The surface covered by this minibinder lay on a bacterial RNA-binding S4 domain-containing protein. It ran from a lysine-rich helix, across a turn bearing a phenylalanine, to a C-terminal tail of alternating greasy and polar residues.

Target sequence: MRIDNLLNKLCLFKTRSKAKKACDADLVKINGKIAKSSTKVIENDIIEYTVFGNYFKFRIKEIPQGNITKTESSEFYHLIERDKIEISE

Starting binder, 88 residues: QSTKEMAIEFINFVKKLLRQARRAESAKRLEKIRRLLRRMKKEFEIFNDDDVSEEMKKMFEKIVREIEEVIRERLKEVKKKSKKKKNQ

Backbone model:
């Protein structure tokens, strides 16, 4: 499954187009490498992404086989880390 | 946390960035703020949607313009100080 499709299926991005734009802006990494929107992902891959200055890092537990609800989506990944944008005073 | 909530926090952070730009005393600090602002502009363009009101979009754009103006003015001031100190 492509990363842009996965991010949308997990309800982390509202549209696949936004996920593609995020990849094009270097806001998405797969296993520490900047992702192209077309890059395929598998179980246990480590994904990093940023939305509105919120950084997220997670591990894929299971690739969804169809449409899932937002409530269900948390069962498909394990959140490792979450940070917010900072600037030192 | 909802997209609307994250957008509100993002706008509040850009207000903080304006205060940092006004207080910055080095070109290095100002350039760091400028780079961060460029990244924030990209994120806003990608992620704004129905959950981000037109009022929030206008507020973000206004603050961004203000930061960019402050950075230009502050860089001129810092460069003048550096030149004046060197000549003395």

The binder met this surface mainly through two helices. All structures and effects described here came from a prediction of the interface, and none was measured.

The R29F+D49E variant's predicted grip on the target was about as tight as before. In the binder's second helix, F29 gave up arginine's hydrogen bonds to target S88 but lay along I87, S88 and E89, while binder K32 reached the S88 backbone. The longer E49 lost aspartate's salt bridge to target K14 and rested against K18. Gains and losses may have cancelled, and the starting design remained the running best.

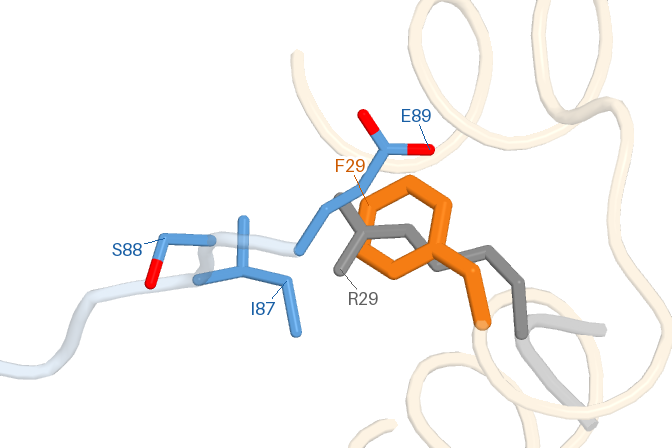
R29F beside target I87, S88 and E89, with the old side chain gray, the new one orange and target residues blue. Throughout, dashed lines are the polar contacts of just the one model drawn; the text goes by what most predictions agree on, which may be fewer bonds.

With E9H+F10L, both in the first helix, modelled engagement with the target faded. Histidine still touched target K84 and found the I85 backbone, but lacked the negative charge for glutamate's salt bridge. The smaller L10 kept target F52 and lost G53. Either loss could have mattered.

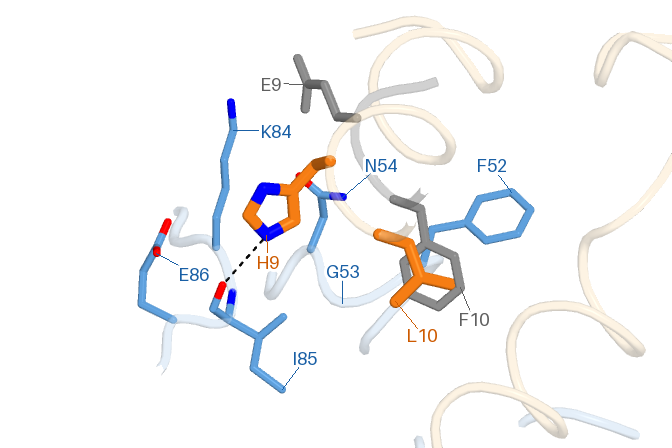
E9H and F10L near target F52, G53, K84 and I85.

The computed interaction benefited from R29F+E43Q. F29 again spread along the target's tail, with binder K32 joining it at I87 and S88. Q43 kept glutamate's contact with target L27 and its hydrogen bonds to the F52 and G53 backbone. A neutral amide may be cheaper to bury there than a charge, although neither swap was tried alone. This design became the running best.

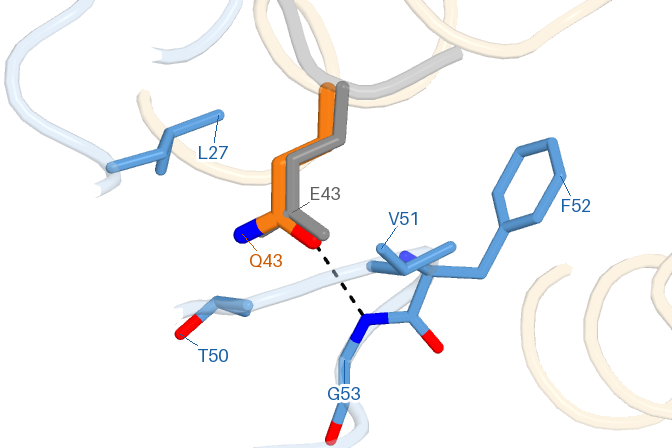
E43Q among target L27, F52 and G53.

The model suggested that Q1Y+F13W left affinity far lower than that of the running best. At the binder's N-terminus, tyrosine traded a hydrogen bond to target R82 for contact with F56 and R82. Tryptophan bonded to the I85 backbone but lost phenylalanine's close fit against target I85, E86 and I87, perhaps because its larger ring was poorly accommodated.

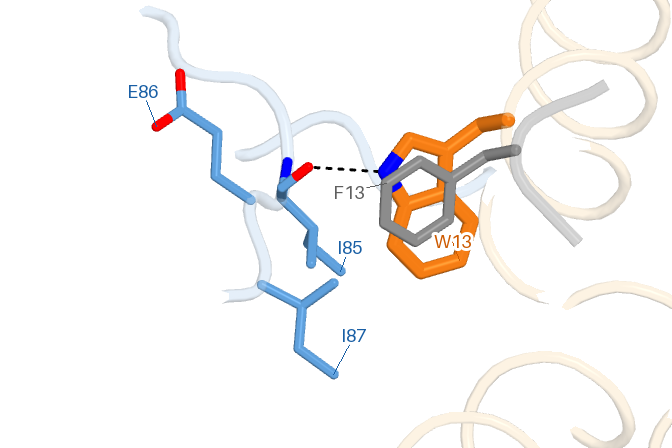
F13W beside target I85, E86 and I87.

E9Q+F29Y loosened the predicted grip. Y29 touched the same tail residues as phenylalanine, so its contacts offered no explanation. Q9 stayed against target K84 without the salt bridge, making the missing charge the more visible suspect.

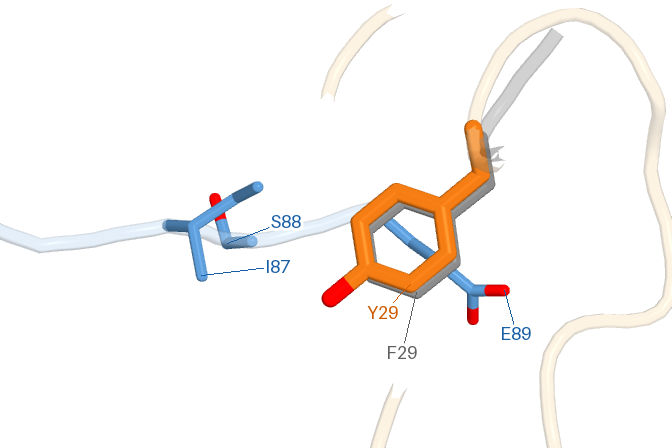
F29Y against target I87, S88 and E89.

The E9R+N48Q variant's engagement was expected to fade sharply. Arginine put a positive charge beside target K84, turning attraction into probable repulsion, and binder F10, F13 and K32 each shed contacts. Position 48 only grazed the target with either side chain.

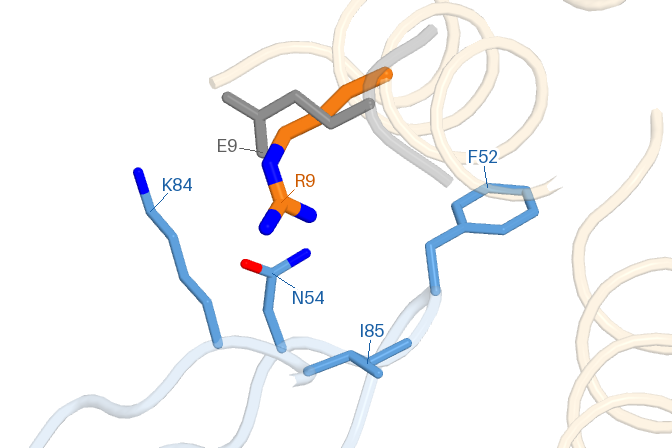
E9R next to target K84 and I85.

The modelled interaction suffered badly with S26Q+K32P. Binder position 26, in a loop, went from brushing target E89 to having no stable contact. Proline lost lysine's hold on I87 and the S88 backbone, and binder F29 came off the tail too. Proline lacks a backbone amide hydrogen and may have distorted the second helix.

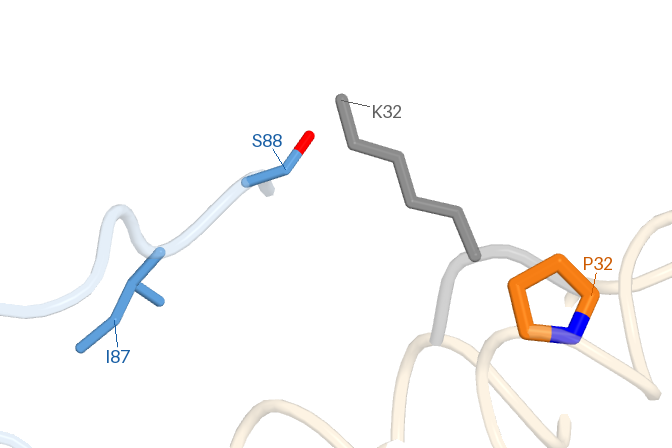
K32P near target I87 and S88.

A7I+F47L left predicted affinity much lower. Binder position 7 touched target F52 either way. F47 had spanned target F13, L27, V51 and F52, whereas leucine reached only V51 and F52, and binder M6 and F44 lost F52. Leucine may have underfilled this hydrophobic hollow, or the branched I7 may have crowded its neighbours.

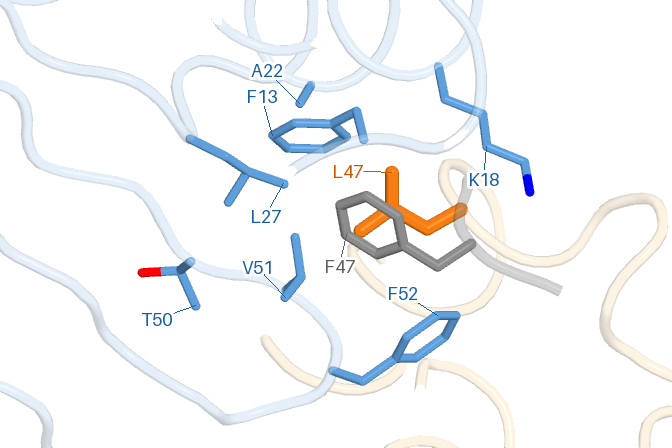
F47L among target F13, L27, V51 and F52.

The F13L+I46V variant's computed grip was looser. L13 kept target I85 and I87 but lost E86, and binder F29, K32 and M40 also lost tail contacts. V46 stayed by target K21 and gained A22 and L27, but its backbone hydrogen bond to K18 disappeared. The smaller side chains apparently seated the helices less well.

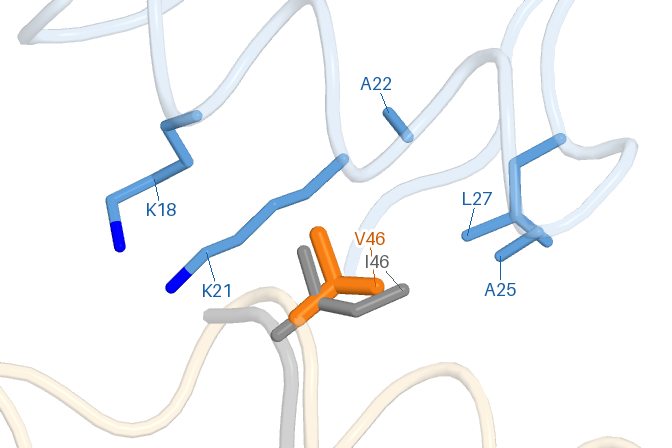
I46V near target K18, K21, A22 and L27.

With N48A+D51Y, predicted engagement intensified. Alanine, like asparagine, made only glancing contact. Y51 gave up aspartate's salt bridge to target K14 and settled against F52, a natural partner for an aromatic ring. Binder D49 also let go of K14, but D50 moved against it and formed a salt bridge with K18. Added burial with some charge pairing retained could explain the gain. Both swaps were carried into the new running best.

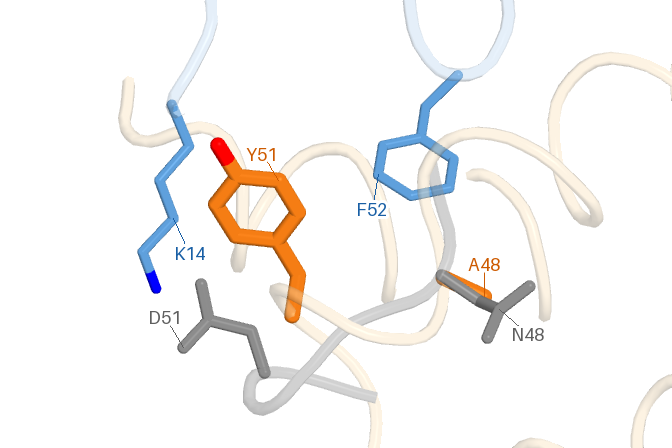
D51Y and N48A near target K14 and F52.

The computed interaction was essentially unaffected by S26E+K42E. Binder position 26 had no lasting contact before or after, and position 42 leaned on target A25 whichever charge it carried. Neither had a charged partner to lose, and the running best stood.

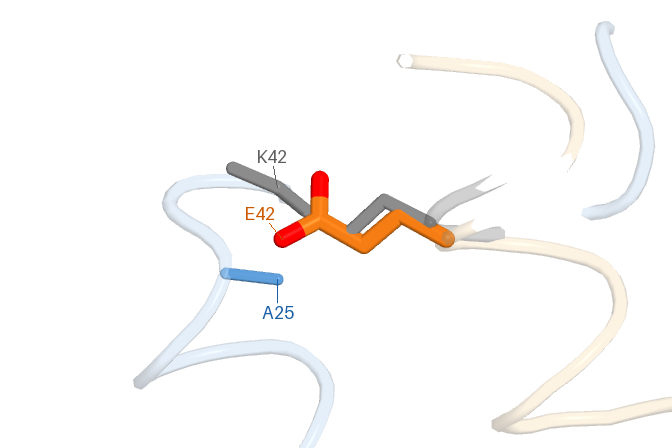
K42E beside target A25.

The model suggested that E9S+F47I left affinity far lower. It could not place the binder reliably, so the new contacts were unknown. Serine could not supply the charge that had paired with target K84, and isoleucine lacked the ring that had met target F13, V51 and F52.

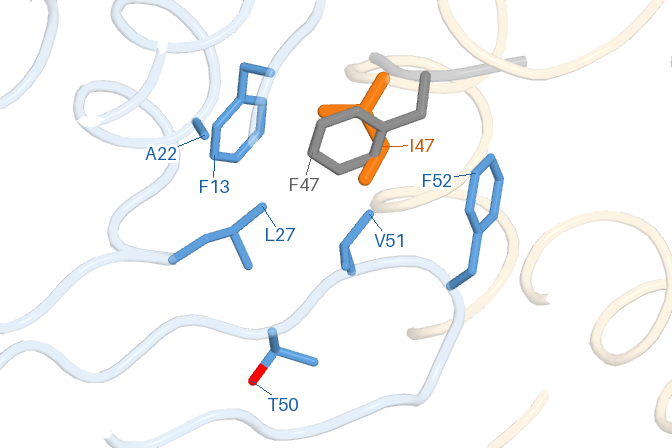
F47I with target F13, V51 and F52.

F13W+D50K made the predicted grip far looser, again with no trustworthy arrangement of the complex. Tryptophan enlarged a side chain that had fitted the target's tail, while lysine put a positive charge where aspartate had met target K14 and K18. Crowding and repulsion were both plausible.

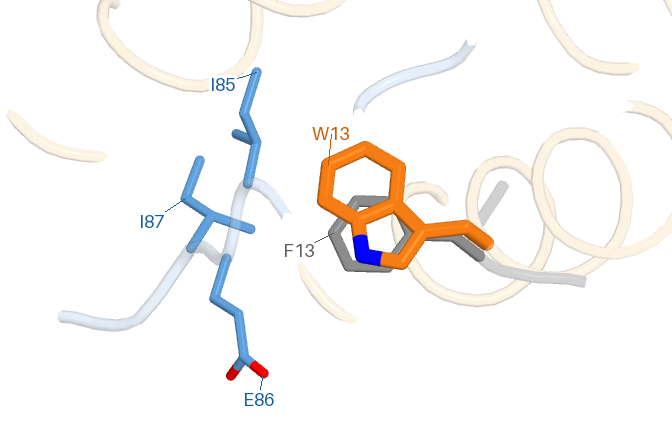
F13W with target I85, E86 and I87.

Modelled engagement faded with K32T+F44S. The short threonine scarcely reached target I87 and lost the hydrogen bond to the S88 backbone, and binder F29 slipped off S88. Position 44 only skimmed target F52 either way, though removing its ring could have disturbed the binder's own core.

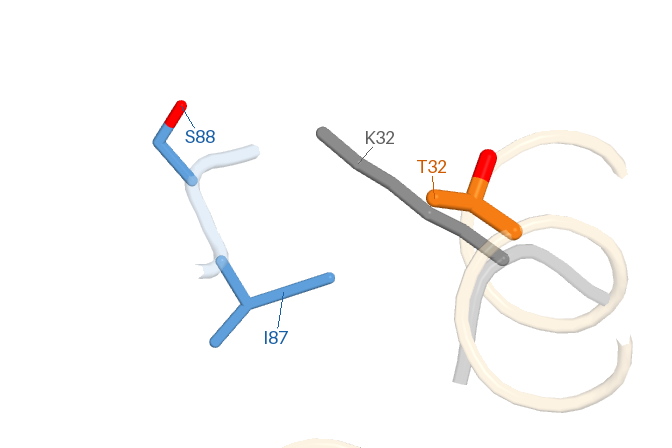
K32T near target I87 and S88.

The predicted interaction suffered severely with E9I+A48I, and the binder's placement became uncertain. I9 had no charge to offer target K84, and I48 added bulk where alanine had just brushed F52. Their effects could not be separated.

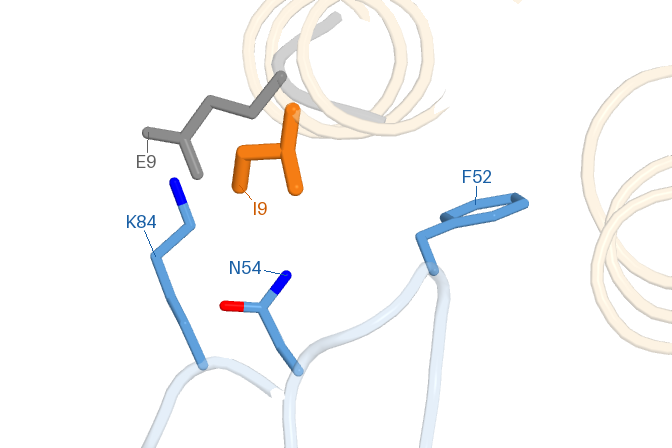
E9I with target F52, N54 and K84.

F13M+Q43H left expected affinity much lower. The flexible M13 kept target I85 and I87 but lost E86. H43 touched target L27 and T50 without the hydrogen bonds to the F52 and G53 backbone, suggesting that its ring could not present polar atoms as glutamine had.

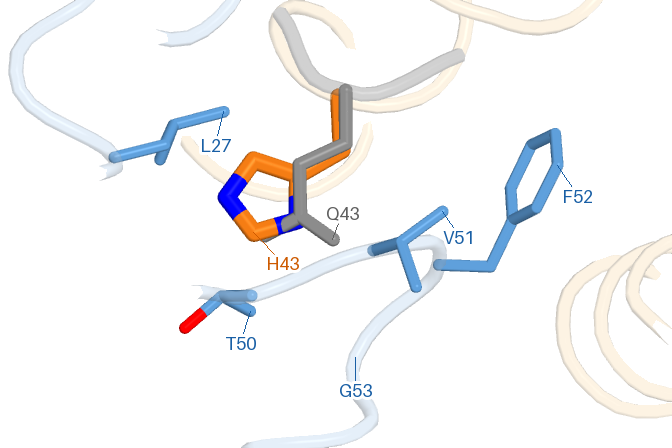
Q43H among target L27, T50, F52 and G53.

The L36D+F47V variant's modelled grip was far looser. Aspartate lost target I85 and left a charge against the greasy I87, from which binder K32 withdrew. Valine kept target F13 and F52 but lost V51. Both swaps plausibly weakened hydrophobic burial, at opposite ends of the interface.

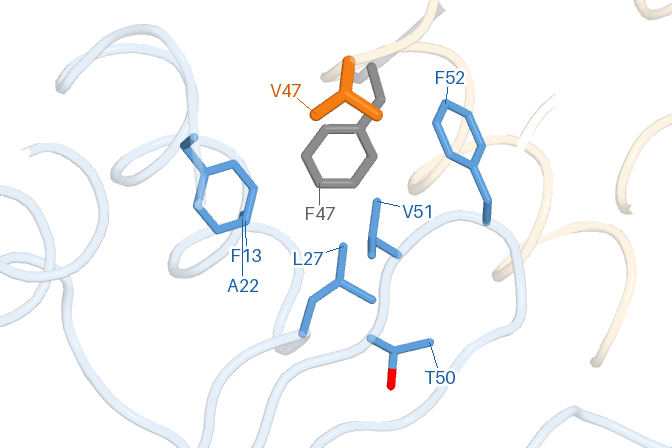
F47V among target F13, V51 and F52.

The best design overall carried R29F+E43Q+N48A+D51Y. It was predicted to bind far better than the start, with a confidently modelled interface.

Final sequence: QSTKEMAIEFINFVKKLLRQARRAESAKFLEKIRRLLRRMKKQFEIFADDYVSEEMKKMFEKIVREIEEVIRERLKEVKKKSKKKKNQ

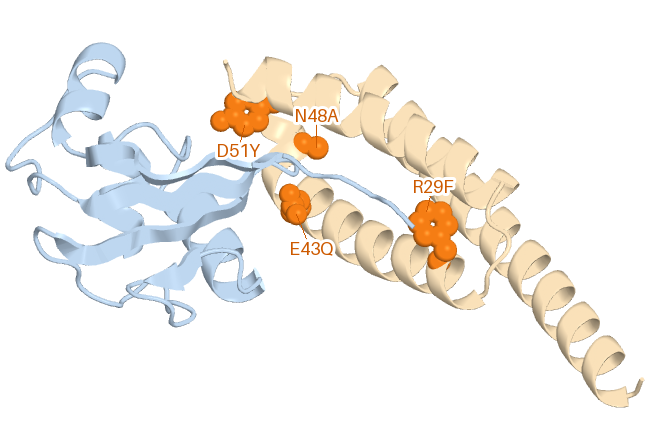
The final complex, with the target pale blue, the binder pale orange and side chains that differ from the start as orange spheres.

Because swaps came in pairs, the preferences at single positions remain inferences. Around target F52, the predictions favored a hydrophobic enclosure built from binder M6, A7, F10, F47 and Y51, with a neutral Q43 bonding to the backbone of the turn. Along target I85 and I87, they favored phenylalanine at binder positions 13 and 29, greasy side chains at 36 and 40, and a long lysine at 32. Acidic E9 and D50 suited the target's K84 and K18. Position 48 did well as a small residue, while 26 and 42 tolerated glutamate.

The predictions argued against removing the acid at 9, exchanging the ring at 47 for an aliphatic group, or putting tryptophan, leucine or methionine at 13. They also disfavored positive charges facing the target's lysines, an acid against its isoleucines, and proline at 32 in the second helix.